User: The target is a thioredoxin-dependent peroxiredoxin from the Terrabacteria group.

Target sequence: MTLIEVGAEAPDFSLKNDEGEGFHLADLRGFVRAMLIFYPKDFTPGCTDQLIQVRRNIEPLRGAGIEPIGVNPDDAESHKAFRKEHALNFDLLVDEDAQVAHLYGAIKPDGEGIQRSVVIVGKVGKVIFAEHGAPPWQRILSVMRKTDDVPAPVS

Starting minibinder: DEYDEEDLLGENAEMTEEQKKLLIKFLEYFANYMDGDEEEAARLAAEFTEEERVKLRKLKRRIVRNPSFRRQKRKLYEEFMEEYNRRKRQ

The two are predicted to dock like this:
Amino acid sequence: MTLIEVGAEAPDFSLKNDEGEGFHLADLRGFVRAMLIFYPKDFTPGCTDQLIQVRRNIEPLRGAGIEPIGVNPDDAESHKAFRKEHALNFDLLVDEDAQVAHLYGAIKPDGEGIQRSVVIVGKVGKVIFAEHGAPPWQRILSVMRKTDDVPAPVS
Amino acid sequence: DEYDEEDLLGENAEMTEEQKKLLIKFLEYFANYMDGDEEEAARLAAEFTEEERVKLRKLKRRIVRNPSFRRQKRKLYEEFMEEYNRRKRQ
């Protein structure tokens, strides 16, 4: 399984967040770039460090029209506790059985679990960024400044 | 303290009529852009004032962060697209 490629149509999906509210990727079309952060497990040190860096730098990300969204198979109770403990200021989605991670190819080569990945879906529904690991927010912004995915009346 | 007063809106907040009109204006632009009518999309984009651009950025943020605004946007979007498609077929 390989990570979805830049330029591909982003698979649509609907999941619930940690409060039970529906999240529908298509709702963001035209409005923001959706930064999907596929991470293996709540509360582990690597995942915690990654999401804390996103929290701390959310203003530059949102200023560039990027909305971060965490995605992994842990349940709503786990996500809610994780968000509360680390004051995360963006949605964490319950990806039961890693179905959305499979759609995006954020799965380890052996098929055994989520491979940490960041995929950004542009305002017209195409993938504009896709990398394994935890790319730093500064690099994401650098790449996104060179990307023109909608001439909008507002960024 | 990193929030503004709009971030304090409750989960049952309603879009104002001004916000709905602004959203419809944006949807007209975006629908033409997605249809590949670049000339019309550019004309529509140019009709936004700077004040409207500021308000649109705030509205987009609320839609992204507030589930009630997302549900309201989805309903308005569906109604808009039905009418838009009807106009374009004629």
């Amino acid at each position: 399984m390989t990570l979805i490629e830049v330029g591909a149509e982003a698979p649509d999906f609907s999941l619930k967040n940690d409060e039970g509210e529906g999240f529908h990727l298509a709702d963001l079309r035209g409005f923001v770039r959706a930064m999907l952060i596929f991470y293996p497990k709540d509360f582990t040190p690597g995942c915690t460090d990654q999401l804390i860096q996103v929290r701390r730098n959310i203003e530059p990300l949102r200023g560039a029209g990027i909305e971060p969204i965490g995605v992994n198979p842990d349940d709503a109770e786990s996500h809610k506790a994780f968000r509360k403990e680390h004051a995360l200021n963006f949605d964490l989605l319950v990806d039961e059985d890693a179905q959305v991670a499979h759609l995006y190819g954020a799965i380890k080569p052996d098929g055994e679990g989520i491979q940490r990945s960041v995929v950004i879906v542009g305002k017209v529904g195409k993938v504009i960024f896709a990398e394994h690991g935890a790319p730093p927010w500064q690099r994401i912004l650098s790449v996104m400044r060179k990307t023109d995915d909608v001439p909008a009346p507002v960024s | 303290d990193e929030y503004d007063e709009e971030d304090l809106l409750g989960e049952n907040a309603e879009m104002t009529e001004e916000q709905k009109k602004l959203l419809i204006k944006f949807l007209e632009y975006f629908a033409n852009y997605m249809d590949g009518d670049e000339e019309e999309a550019a004309r529509l984009a140019a009709e936004f004032t700077e004040e409207e651009r500021v308000k649109l950025r705030k509205l987009k943020r609320r839609i992204v962060r507030n589930p009630s605004f997302r549900r309201q946007k989805r309903k308005l979007y569906e109604e808009f697209m039905e009418e838009y498609n009807r106009r374009k077929r004629q």

All structures and binding effects here come from computed models of the complex, not from measurements.

What do R71N and R74Q do to the binder?

Model: R71 forms a salt bridge with target E21, while R74 pairs with target D27 and hydrogen-bonds to H24. Replacing both is predicted to impair binding severely. N71 has no stable contact and Q74 only grazes D27, suggesting that short, neutral side chains serve this acidic patch poorly. The starting design remains the parent.

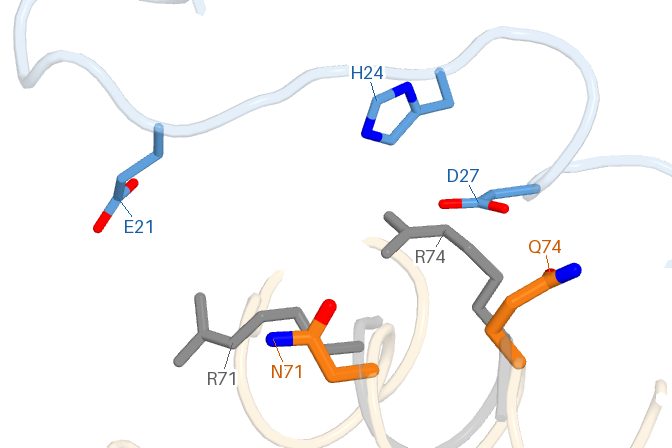
R71N and R74Q, with old side chains gray, new ones orange, and target E21, H24 and D27 blue. Only one of the repeated predictions is pictured each time, with dashes for its possible hydrogen bonds; a bond that most other predictions lack is treated as absent in the text.

User: What about F30Q with K60F?

Model: F30 rests against target R29 and G30, and K60 against target F31. This variant is predicted to be strongly deleterious. It has no reliable modelled placement, so neither substitution can be singled out.

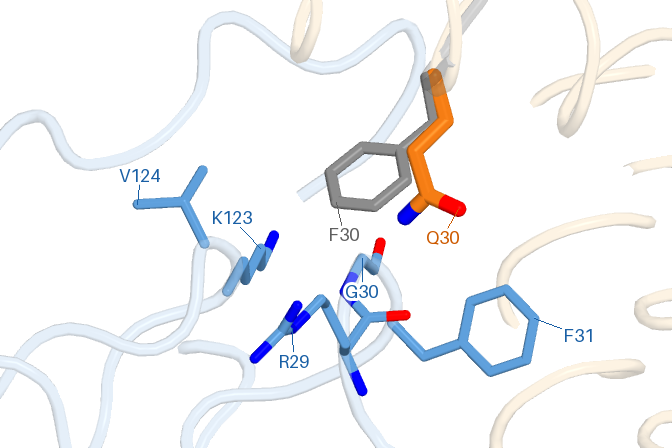
F30Q, overlaid on the parent's pose, near target R29, G30 and V124.

User: And A45K, V64T and R74K?

Model: On the target, A45 touches P153, V64 touches L28, V32 and E67, and R74 engages H24 and D27. Together the substitutions are predicted to impair binding greatly. K45 keeps its contact, but T64 loses L28, K74 hardly reaches its partners, and binder K73 loses its D27 salt bridge. Both poorer packing and weaker charge pairing may contribute.

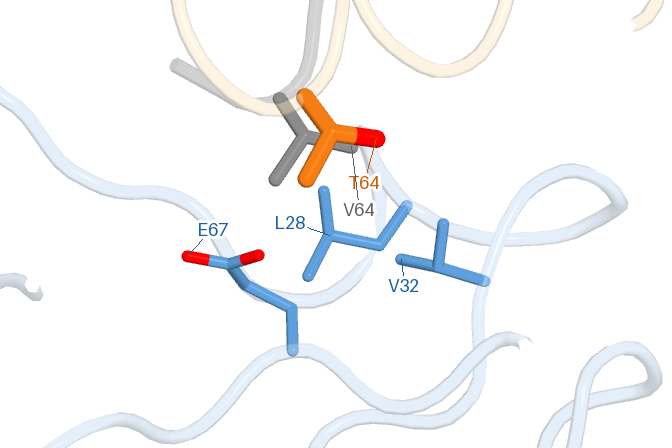
V64T beside target L28, V32 and E67.

User: How do L23G, K60Q and K73P fare?

Model: All three original residues contact target F31, and K73 also pairs with target D27. The predicted effect is highly deleterious, and no dependable pose emerges. Glycine and proline may destabilize their helices as well as removing contacts.

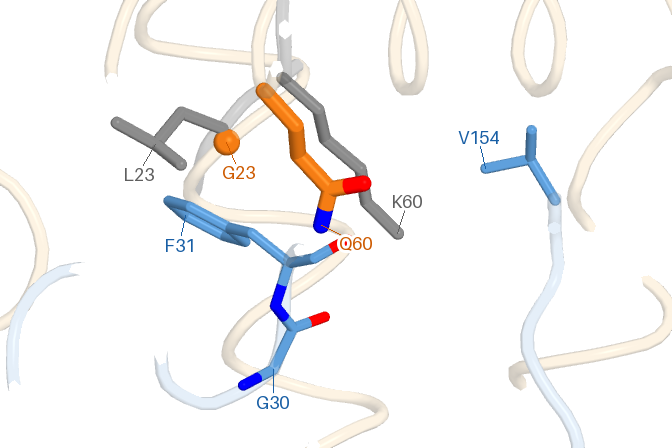
K60Q and L23G, overlaid on the parent's pose, near target G30, F31 and V154.

User: What happens with R53L and P67R?

Model: R53 hydrogen-bonds to the backbone of target P153, and P67 lies against target E21. The pair is predicted to impair binding. L53 trades the hydrogen bond for packing. R67 gains salt bridges to target E21 and D91 but approaches target R83, whose like charge may offset them.

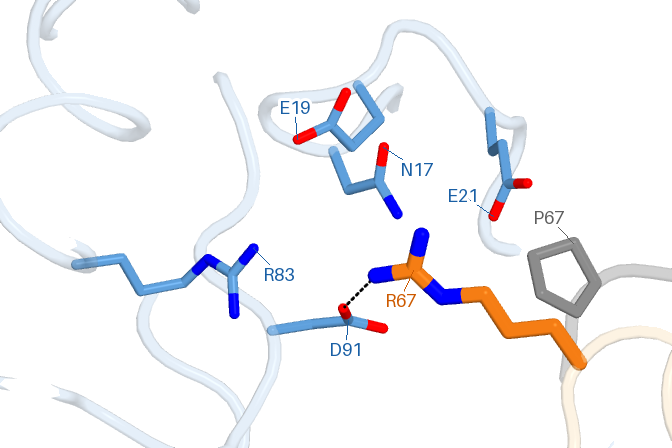
P67R among target E21, R83 and D91.

User: What about F30E and A45S?

Model: F30 covers target R29 and G30, while A45 meets target P153. These substitutions are predicted to be severely deleterious, leaving the binder's placement uncertain. As with F30Q, losing the ring is a plausible cause, though not an isolated one.

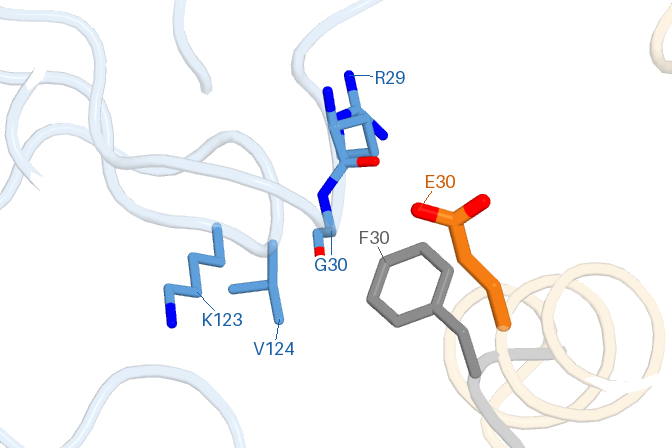
F30E near target R29, G30, K123 and V124.

User: And L23F, R57T and K60Y?

Model: L23 and K60 touch target F31, and R57 touches target V154. A large impairment of binding is predicted. Both new rings contact F31, Y60 adds target V32, and T57 hydrogen-bonds to the backbone of target S155. However, binder K73 loses its salt bridge and binder Y29 leaves target A152, so the added bulk may shift the interface.

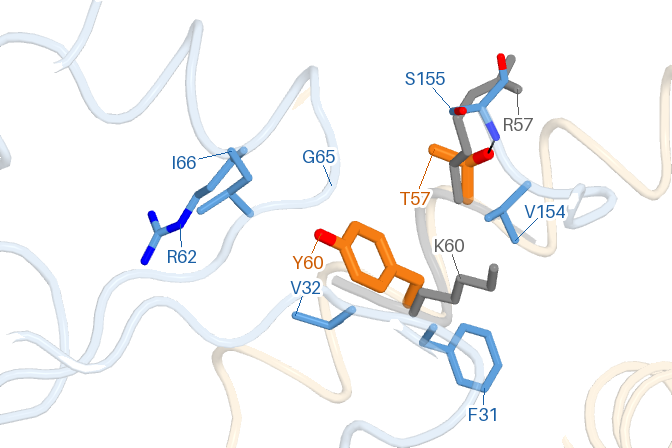
K60Y and R57T with target F31, V32, V154 and S155.

User: What do G10E, F30Y and A45F do?

Model: G10, in a loop, has no stable target contact; F30 meets target R29 and G30, and A45 target P153. The combination is predicted to be deleterious. E10 stays unengaged, Y30 adds a hydrogen bond to the backbone of target K123, and F45 adds target A152. These contacts do not explain the decline.

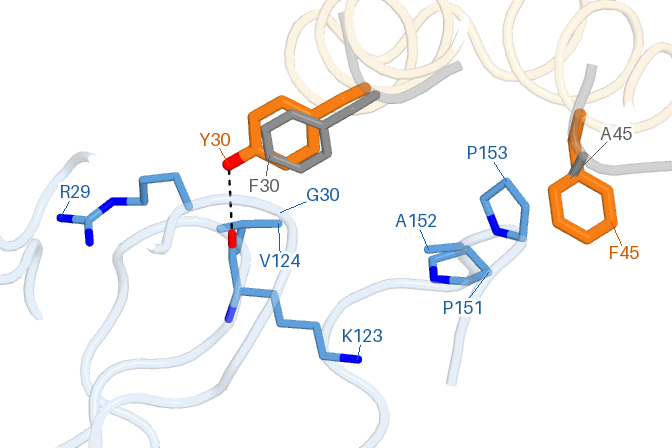
F30Y and A45F with target R29, G30, K123, A152 and P153.

User: How about L23K, F26E and K73R?

Model: All three original residues touch target F31. F26 also reaches target G30 and P153, and K73 pairs with target D27. This variant is predicted to impair binding sharply. K23 only brushes F31, E26 retains just P153, and R73 switches to the backbone of target R29. Charged replacements on the first helix probably cover F31 poorly, despite new packing elsewhere.

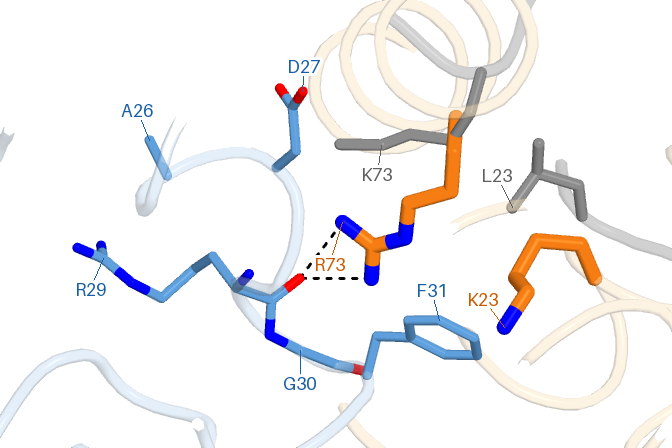
K73R and L23K near target D27, R29 and F31.

User: And F30S with P67K?

Model: F30 sits on target R29 and G30, and P67 on target E21. The prediction is strongly deleterious, with no convincing bound arrangement. Every nonaromatic replacement of F30 shares this result, which points to the ring, although each comes with another substitution.

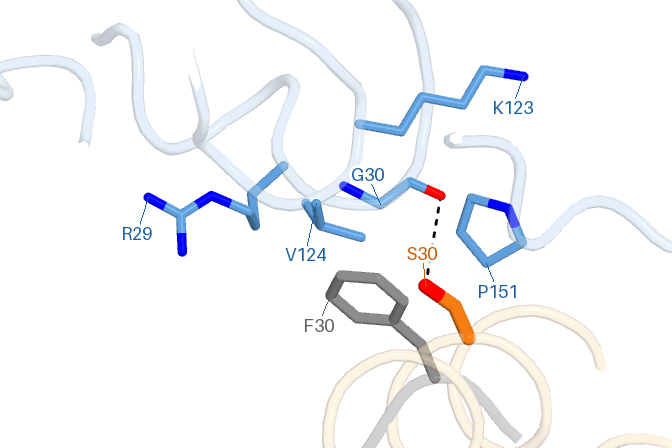
F30S near target R29, G30 and V124.

User: What about R53F and R71H?

Model: R53 hydrogen-bonds to the backbone of target P153, and R71 pairs with target E21. The change is predicted to be roughly neutral. F53 lies along target P153, V154 and S155, while H71 makes no lasting contact. Either the lost polar interactions matter little or the new packing compensates.

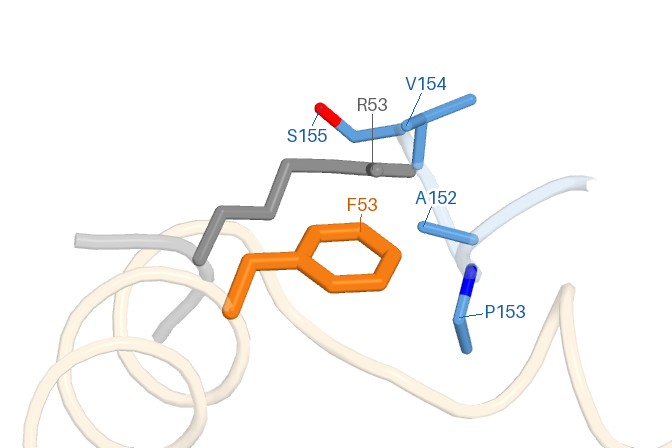
R53F beside target P153, V154 and S155.

User: What follows from Y29F and M34W?

Model: Y29 hydrogen-bonds to the backbone of target P151 and touches A152 and P153; M34 contacts target V124. The variant is predicted to impair binding. F29 now meets target V150, P151 and V154, and W34 adds target R29. Binder positions 29 and 53 both lose their hydrogen bonds, perhaps reflecting a poorer fit to the target's tail.

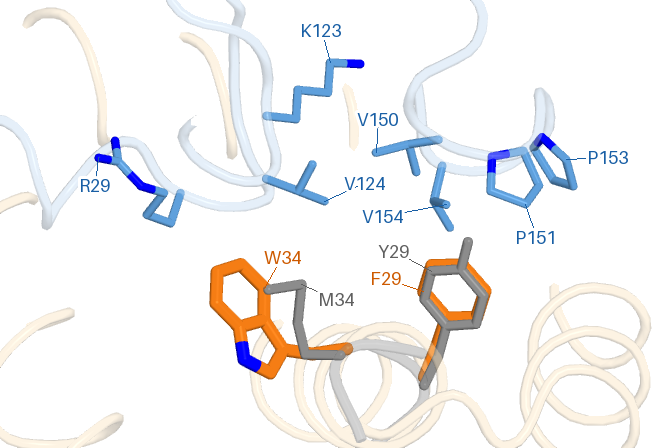
Y29F and M34W with target R29, V124, P151 and V154.

User: And F26S, A45K and V64F?

Model: On the target, F26 touches G30, F31 and P153, A45 touches P153, and V64 touches L28, V32 and E67. These substitutions are predicted to be highly deleterious. Without a trustworthy pose, lost packing at binder position 26 and crowding at 64 are only possibilities.

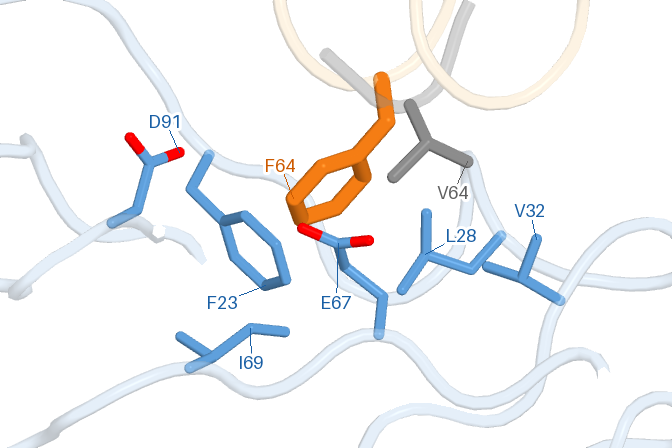
V64F near target L28, V32 and E67.

User: What about I63V with Y77R?

Model: I63, in the third helix, touches target F31, while Y77, in the fourth, has no stable target contact. This pair is predicted to improve binding, and the variant becomes the parent. V63 still touches F31 and R77 remains unengaged, so their contacts leave the gain unexplained.

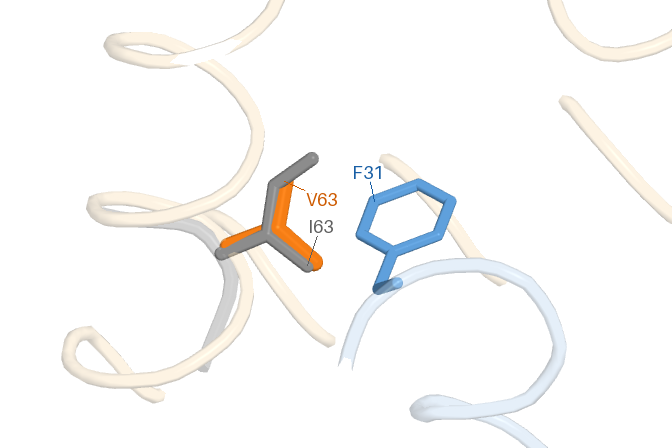
I63V beside target F31.

User: How do L27F, A42K and S68E affect that parent?

Model: None of the original residues contacts the target consistently. The combination is predicted to be beneficial, and all three substitutions carry forward. F27, in the first helix, now reaches target F31, as does binder V64. K42 and E68 stay unengaged, and binder R71 loses its salt bridge. Fuller burial of F31 is a plausible reason, though L27F is not tested alone.

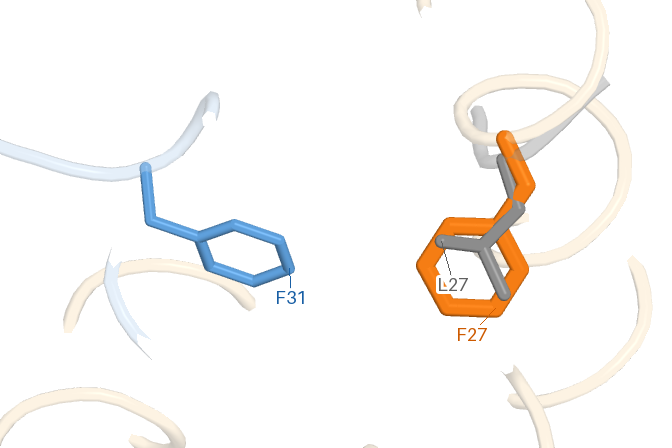
L27F beside target F31.

User: And K21A with Y29A?

Model: In this parent, K21 has no persistent target contact and Y29 leans on target V154. Binding is predicted to be essentially unchanged, so the parent stays. A21 is unengaged and A29 only skims V154, suggesting that the tyrosine is dispensable here.

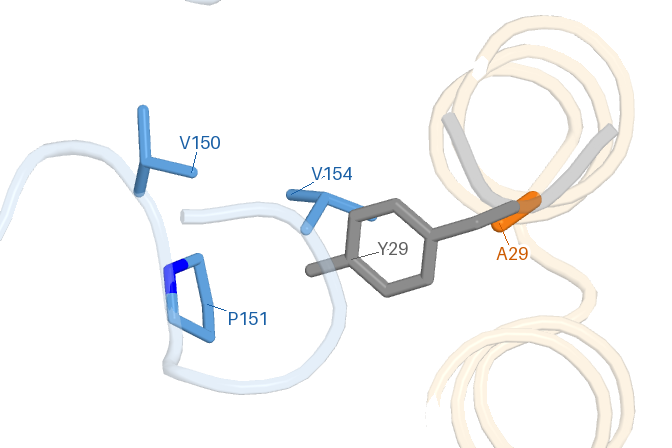
Y29A near target V150, P151 and V154.

User: What about F30Y with K60Q?

Model: F30 now touches target R29, G30 and V124. K60 lies against target F31 and hydrogen-bonds to the target backbone at G30 and V154. The pair is predicted to be deleterious and is not kept. Y30 bonds to the backbone of target K123 but loses V124, Q60 loses the hydrogen bonds, and binder F27 leaves F31. Those losses probably outweigh the new bond.

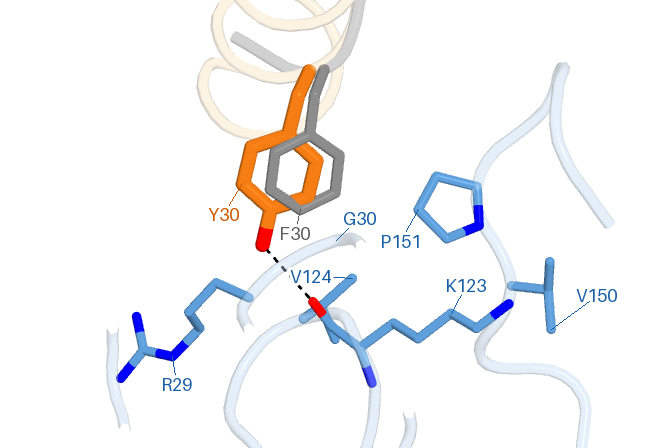
F30Y with target R29, G30, K123 and V124.

User: Which design is best overall?

Model: The one carrying L27F, A42K, I63V, S68E and Y77R is predicted to bind far better than the start, with a confidently modelled interface.

Its sequence: DEYDEEDLLGENAEMTEEQKKLLIKFFEYFANYMDGDEEEAKRLAAEFTEEERVKLRKLKRRVVRNPEFRRQKRKLREEFMEEYNRRKRQ

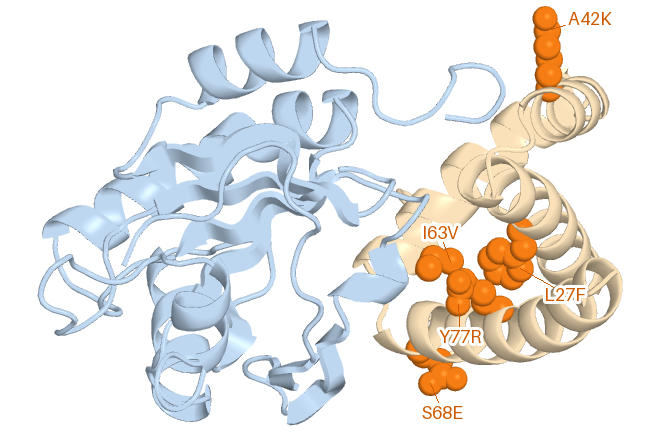
The final complex, with the target pale blue, the binder pale orange and substituted side chains as orange spheres.

User: What does this target want from a binder?

Model: The predictions favor a hydrophobic enclosure around target F31, built from binder L23, F26, F27, V63 and V64, with F30 covering target R29, G30 and V124. They also favor binder K60, which reaches the target backbone, and positively charged K73 and R74 opposite target D27. Binder Y29 and the R71 salt bridge appear less important.

They disfavor polar replacements at binder positions 23, 26 and 30, including tyrosine at 30, as well as glycine or proline substitutions in the contacting helices and the replacements tried at 60, 64, 73 and 74. Because substitutions come in groups, these preferences are inferences. An added hydrogen bond or salt bridge does not reliably improve predicted binding.